# Side-chain replacements in a minibinder against bacterial deoxyribose-phosphate aldolase

The binder covers a mostly helical surface of bacterial deoxyribose-phosphate aldolase, where tryptophan, isoleucine and alanine lie among polar and charged side chains. All structures and outcomes described here are computed, and none rests on a binding experiment.

Target sequence: MRDELAKYIEHTLLLPQAVESDYERLCREALEYEFHGVCVPPSRVRLACSILDGSDVRVVTVVGFPLGFQTTAAKVFEAENALAEGAQELDLVINIGLLKEGLWTAVEQEISSIVRAAERAADSGEESPVIKVIIETCYLTDKEKSTAAQIIHAAGADFVKTSTGFGPQGASVEDVALLHETVRGELRIKAAGGIRTRDHAMALVKAGAVRLGTSRGPDLIK

Starting minibinder sequence: MIEGLPPEGRREVLEAIREYERAFREDLPNKVTIAAYSRLQEAPKRWGVRELLREVVRRAISQ

A model of the two together, with the target as the first chain:
């Protein structure tokens, strides 16, 4: 019987030193616990898809990760390539510097370019791949967090995501609550970064997160 | 889009739009902007206008 948290979990391995057997174990754990998905580097998307073929476990990868400062063209290419290799969901890092400069139109246009790439990847009549936008809340004021969420929604993305897991701070209940208050279910929320205990995971879900990115998936289930 | 609504609906939706645009343009406190954004989400739903939110936000950020 699947634990109630399992459907929220994207079991994550983004460590640069991780090898093939680590991704094989990640995928086997996601199958065993019936997690929503796995989150892997772009170079491991094909491997994850091969292992998870025929299951309901989704393959997620990252774009512009973790710093978000790649050019729009480079991020679009990463997205297109990842989708062509079988990724079903993309976690895109926002251009944090442009957001903090108040260059809202440039931020919106970059995100919408990725959303359009996902739409092009979908066959006629199929749902587009899921697009989540990481804002890296640890660098933002509350006003910037709320403004980013509104821009992400306007650009046609599916989620706002709190953190890369590589910044100085990760997910907080306060940030999830603020994002939830801002978008009120029109934009879904993924929390990530430092989610190590079941109590923390449950608090983030209660605050409004409907996805959790964690490398500790099995630990949260017990 | 809103031109096809009954007068009450058009008035309510236009007011929500103006409140959001003003809150953004005047850089009002975050609580005020969030409340205006919430109203911008709810009013169009009551009158069946689904894509208003994206259009309004795109216009506000381009100013």

The binder has three helices and 63 residues, so every residue numbered above 100 belongs to the target. In each round, a script makes replacements in the best design so far, called the incumbent.

## Round 1: I34V/K45Q/I61A

In binder helix 2, Ile34 rests against target Ser146 and Glu181, and Lys45 forms a salt bridge with Glu186. In helix 3, Ile61 contacts Trp104 and Glu108 and makes a backbone hydrogen bond to Thr105. With I34V/K45Q/I61A, predicted affinity is far lower. No reliable binding mode emerges; lost nonpolar surface and lost charge may both contribute.

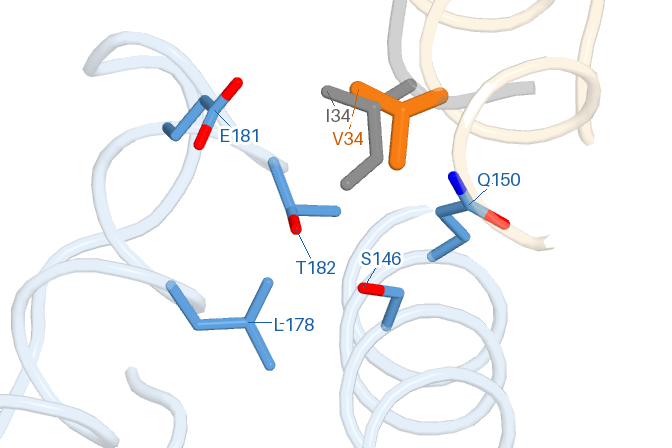
I34V is shown near target Ser146 and Glu181, with the old side chain gray, the new one orange and target residues blue. Here and below, any dashes link polar atoms that lie close in one sampled model; some don't hold up in repeat predictions, and the text doesn't count them.

## Round 2: L28D/R58I/I61Q

These replacements affect Ile61, loop residue Leu28, whose backbone bonds to target Lys143, and Arg58 of helix 3, which pairs with Glu108 and bonds to the Ala154 backbone. Predicted affinity is much lower. The binder cannot be placed with confidence, and the three effects cannot be separated.

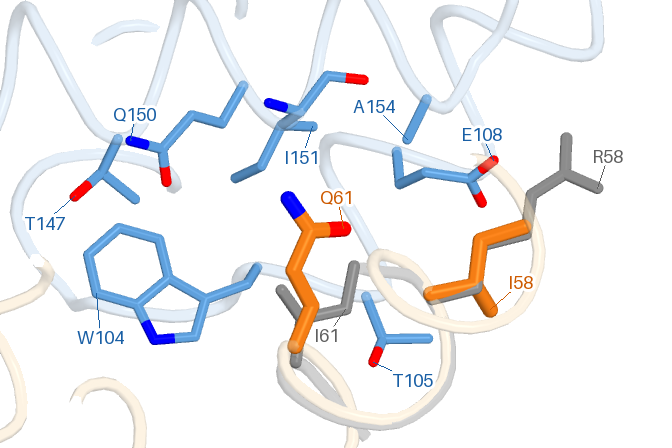
I61Q and R58I are superimposed on the incumbent's pose near target Trp104, Glu108 and Ala154.

## Round 3: R54F/R58E

Helix 3 loses two arginines: Arg54, which lies against target Ala154, and Arg58, the partner of Glu108. The variant has far lower predicted affinity. Its placement is uncertain, though repulsion between Glu58 and target Glu108 is a plausible contributor.

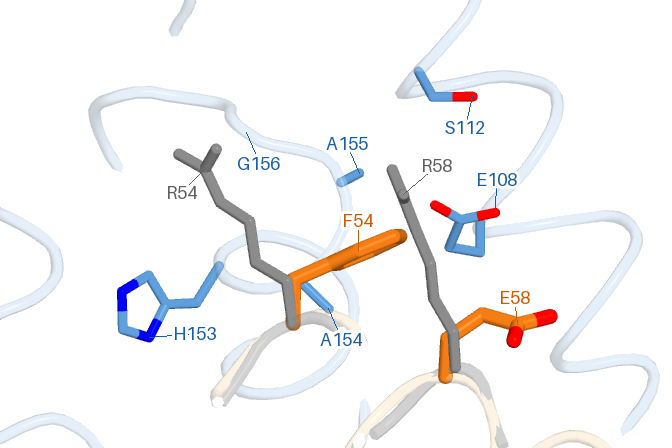
R54F and R58E are overlaid on the incumbent's pose beside target Glu108, His153 and Ala154.

## Round 4: K45L

Leucine replaces Lys45, the helix 2 partner of target Glu186. This alone leaves predicted affinity far lower. No dependable complex is obtained, which suggests that the salt bridge helps position the starting design and that its loss also matters in round 1.

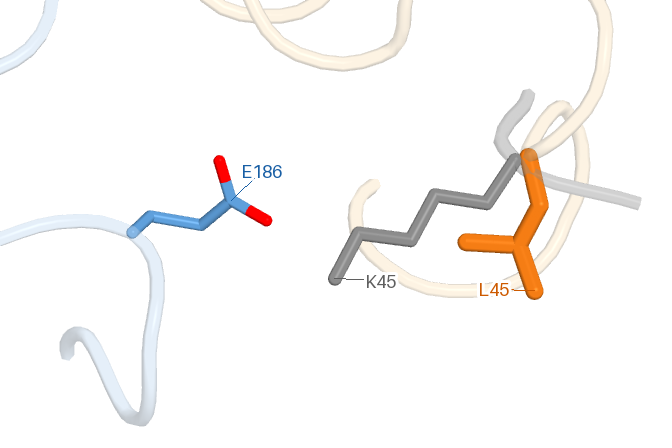
K45L is shown with target Glu186.

## Round 5: T33I/Q41F/W47Y

All three sites lie in helix 2: Thr33 grazes target Lys143 and Gln150, Gln41 rests on Glu186, and Trp47 has no persistent target contact. Predicted affinity is lower. Phe41 reaches His153, Val183 and Glu186, while Ile33 stays marginal and Tyr47 stays off the interface. An aromatic ring may suit the Glu186 carboxylate less well than an amide does, although Tyr47 could also alter the binder's fold.

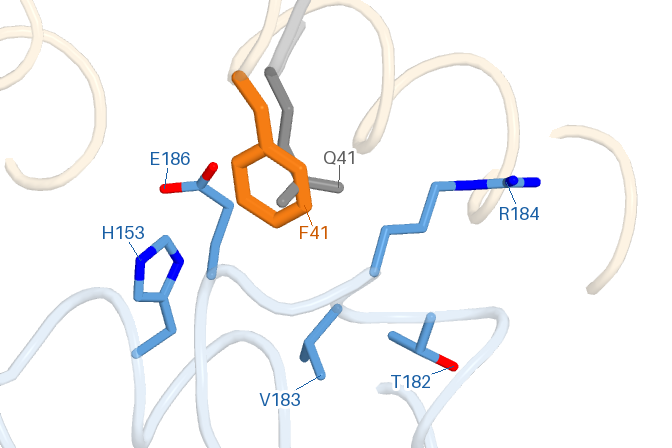
Q41F is shown among target His153, Val183 and Glu186.

## Round 6: D27Q/L28W/N30D

Binder loop residues Asp27 and Leu28 hold target Lys143 by a salt bridge and a backbone hydrogen bond, respectively. Asn30, in helix 2, touches that lysine and bonds to Ser146 and the Asp142 backbone. Replacing all three gives much lower predicted affinity. The complex is poorly defined, possibly because the salt bridge is removed and Asp30 brings negative charge near Asp142.

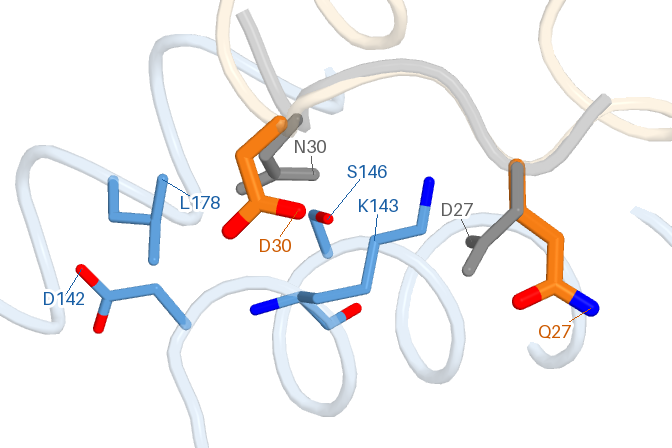
N30D and D27Q are shown near target Asp142, Lys143 and Ser146.

## Round 7: Y20L/D27T/R54K

Tyr20 of helix 1 hydrogen-bonds to target Gln150, Asp27 pairs with Lys143, and Arg54 contacts Ala154. Predicted affinity is far lower after their replacement. No trustworthy pose results; leucine cannot make the tyrosine's hydrogen bond, nor threonine the salt bridge, and either loss may matter.

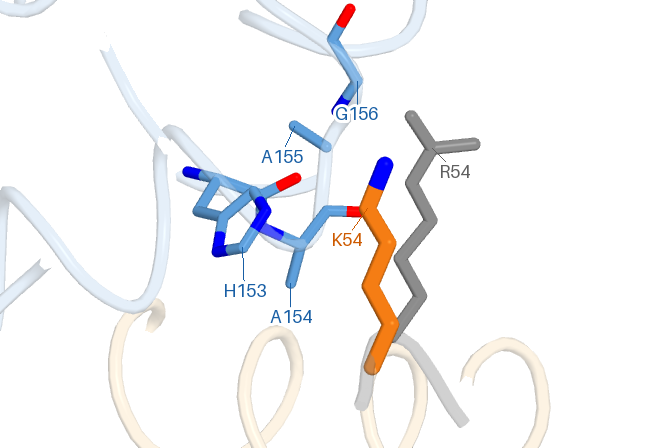
R54K is superimposed on the incumbent's pose near target His153 and Ala154.

## Round 8: T33I

Isoleucine replaces Thr33, which only brushes target Lys143 and Gln150. Predicted affinity is higher, and the variant becomes the incumbent.

Ile33 is just as peripheral, so its own contacts do not explain the gain. Further along helix 2, Ser38 now bonds to target Arg184, and Gln41 meets His153 and bonds to the Thr182 backbone. In helix 3, Ile61 loses its bond to Thr105. Isoleucine favors helices more than threonine does and may help seat helix 2. The loss in round 5 therefore points to Q41F, W47Y or both.

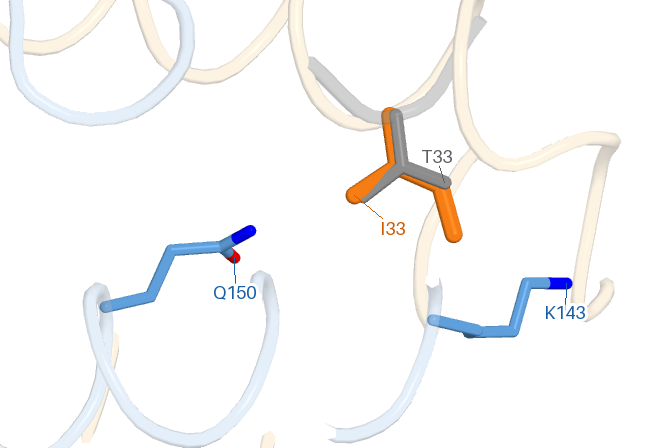
T33I is shown beside target Lys143 and Gln150.

## Round 9: Y20H/I33S/R58L

In the incumbent, Tyr20 bonds to target Gln150, Ile33 skims Lys143 and Gln150, and Arg58 pairs with Glu108 and bonds to Ser112. Changing the three makes predicted affinity much lower. His20 keeps the hydrogen bond, Ser33 grazes only Gln150, and Leu58 touches Glu108 without the polar links. Gln41 also leaves His153. Reduced bulk and lost charge pairing may share responsibility.

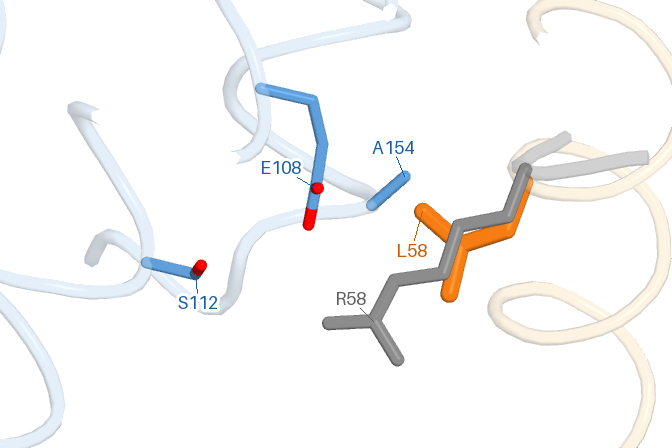
R58L is shown with target Glu108, Ser112 and Ala154.

## Round 10: F24M/I33K/R58Q

Phe24 of helix 1, which sits against target Trp104 and Thr147, is replaced along with the peripheral Ile33 and the Glu108 partner Arg58. Predicted affinity is far lower. No clear binding mode is found; lost aromatic packing or repulsion between Lys33 and target Lys143 could contribute.

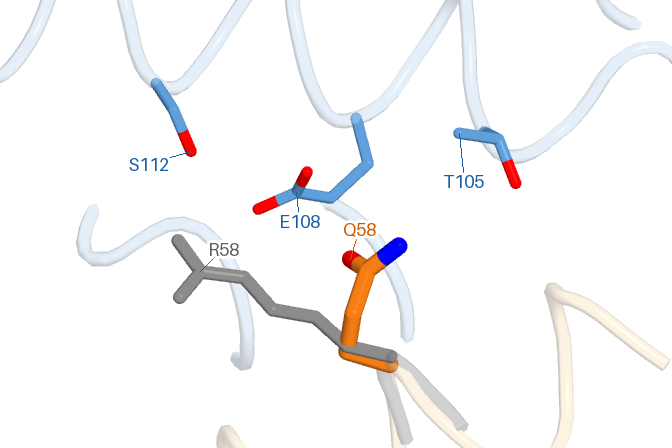
R58Q is overlaid on the incumbent's pose near target Thr105, Glu108 and Ser112.

## Round 11: I17A/R58T

Ile17 of helix 1 has no lasting target contact, whereas Arg58 engages Glu108 and Ser112. The double replacement has higher predicted affinity and is carried forward with T33I.

Ala17 remains off the interface and Thr58 scarcely reaches Glu108. However, Tyr20 now packs against target Gln150, and Asn30 recovers its starting bond to the Asp142 backbone. A small adjustment around helix 1 may outweigh the lost salt bridge, but neither replacement is tested alone.

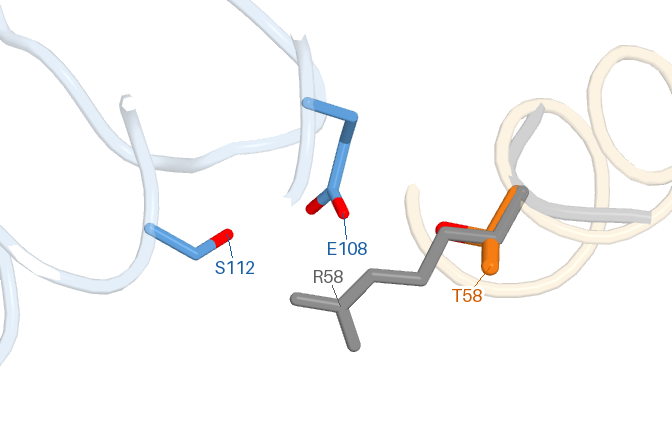
R58T is shown near target Glu108 and Ser112.

## Round 12: V57L

Val57, which faces target Ala154 from helix 3, becomes leucine. Predicted affinity is much lower. The binder's position is unresolved, and one possible reason is that the longer side chain fits poorly where the two helices approach closely.

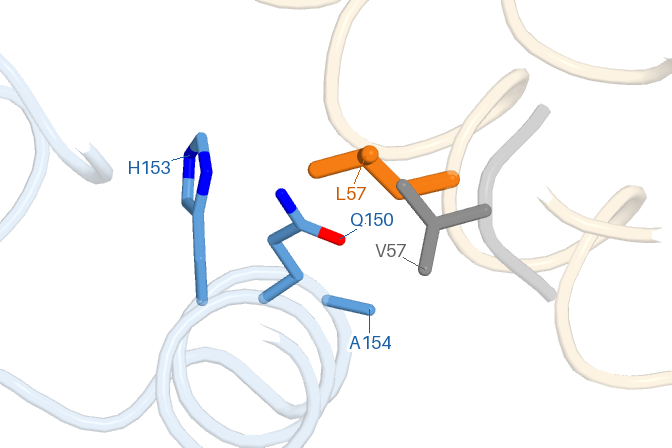
V57L is shown with target Gln150, His153 and Ala154.

## Round 13: P44T/E55V/T58R

Pro44 in helix 2 and Glu55 in helix 3 lack stable target contacts, and Thr58 only grazes Glu108. With all three replaced, predicted affinity is higher, making this the incumbent.

Arg58 restores the Glu108 salt bridge and bonds to the Ala154 backbone, while Thr44 and Val55 stay off the interface. Gln41 trades its contacts with His153 and Thr182 for hydrogen bonds to Glu186 and the Arg184 backbone. Leu53 reaches Glu186, and Tyr37 loses its bond to His153. Both the renewed charge pair and the removal of a helical proline could help.

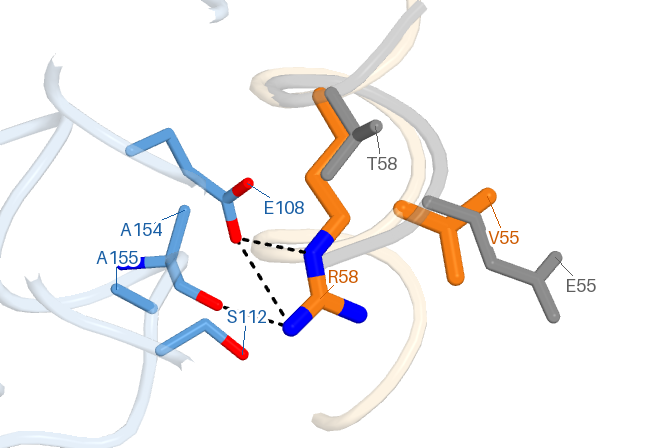
T58R and E55V are shown with target Glu108, Ser112 and Ala154.

## Round 14: Y20S

Serine replaces Tyr20, which both packs against and bonds to target Gln150. The result is far lower predicted affinity. Ser20 makes no sustained contact and Ile34 leaves Ser146, although Ile33 and Tyr37 gain contacts. Serine is probably too small to fill the ring's place.

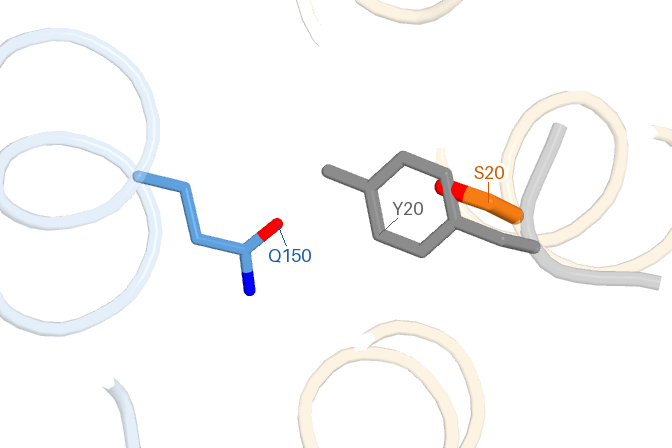
Y20S is shown beside target Gln150.

## Round 15: Y20N

The same tyrosine, the partner of target Gln150, becomes asparagine. Predicted affinity is lower than the incumbent's. Asn20 retains the hydrogen bond but not the packing; Phe24, Asn30 and Ile33 gain contacts while Asp27, Ile34 and Gln41 lose some. The milder penalty relative to serine suggests that the bond helps but cannot substitute for the ring.

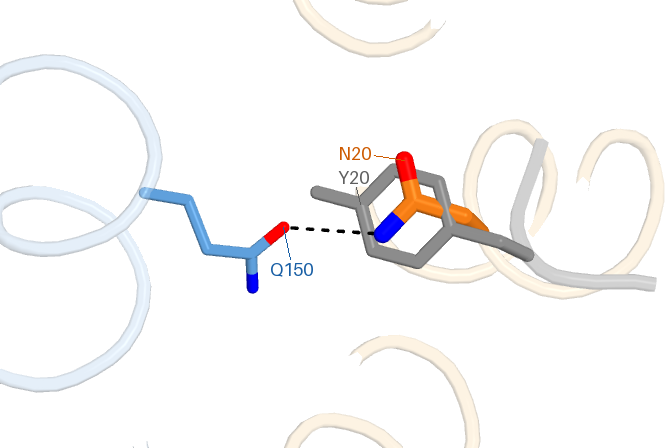
Y20N is shown beside target Gln150.

## Round 16: R54G/V57L

Arg54 lies against target His153 and Ala154 and bonds to the His153 backbone, while Val57 contacts Ala154. Replacing both leaves predicted affinity far lower. Gly54 hardly meets Ala154, Leu57 contacts Ile151 and Ala154, and Asn30 loses its bond to Asp142. Glycine may loosen helix 3, and V57L is already unfavorable alone in round 12.

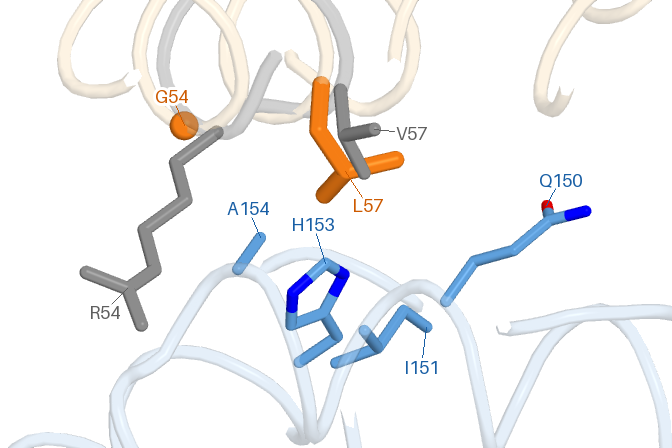
V57L and R54G are shown near target Ile151, His153 and Ala154.

## Round 17: Y20W/L28A

Tryptophan replaces Tyr20 opposite target Gln150, and alanine replaces Leu28, whose backbone bonds to Lys143. Predicted affinity is essentially unchanged. Ala28 keeps that bond, which needs no particular side chain. Trp20 only brushes Gln150, Phe24 leaves Thr147, and Gln41 loses its bonds to Arg184 and Glu186. The contacts do not explain this tolerance; aromatic bulk may suffice at position 20, or the replacements may offset each other.

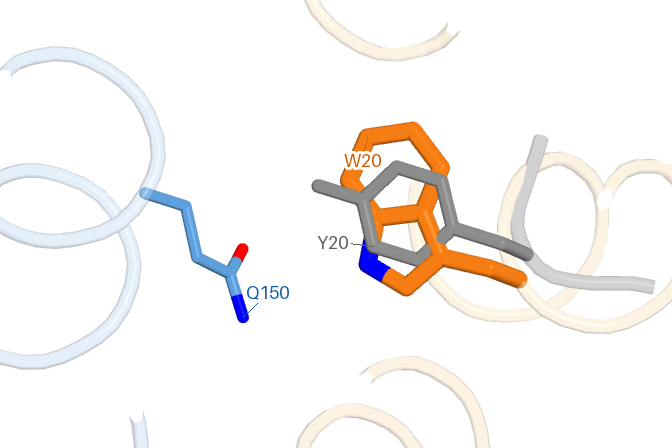
Y20W is shown beside target Gln150.

## The resulting design and the target's preferences

The best design is that of round 13, with far higher predicted affinity than the start and a confidently modelled interface. It carries I17A/T33I/P44T/E55V, with Arg58 restored.

Final sequence: MIEGLPPEGRREVLEAAREYERAFREDLPNKVIIAAYSRLQEATKRWGVRELLRVVVRRAISQ

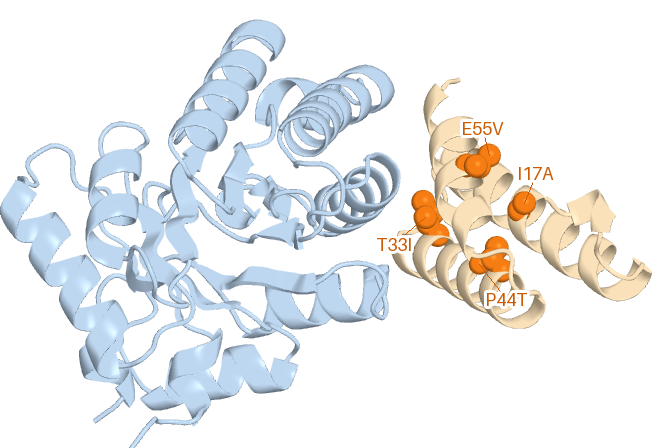
The whole final complex is shown with the target pale blue, the binder pale orange and side chains that differ from the start as orange spheres.

The predictions favor a large aromatic residue at binder position 20, opposite target Gln150, and compact valine at 57, against Ala154. Further packing comes from Phe24 and Ile61 on Trp104, Ile34 on Ser146 and Glu181, Tyr37 on Gln150, and Leu53 and Arg54 on His153, although none of these is varied alone.

The favored polar arrangement places Asp27 and Asn30 around target Lys143, Ser38 and Gln41 along the loop bearing Arg184 and Glu186, and Arg58 opposite Glu108, though threonine at 58 is tolerated alongside I17A. Lys45 appears worth keeping, even though its starting salt bridge is absent from the final model. The retained replacements all lie at or beyond the interface edge, suggesting that they help position the contacting residues; only Ile33 shows a predicted benefit in isolation. The predictions disfavor small polar residues at 20, leucine at 45 or 57, and combinations that remove the acidic partner of target Lys143.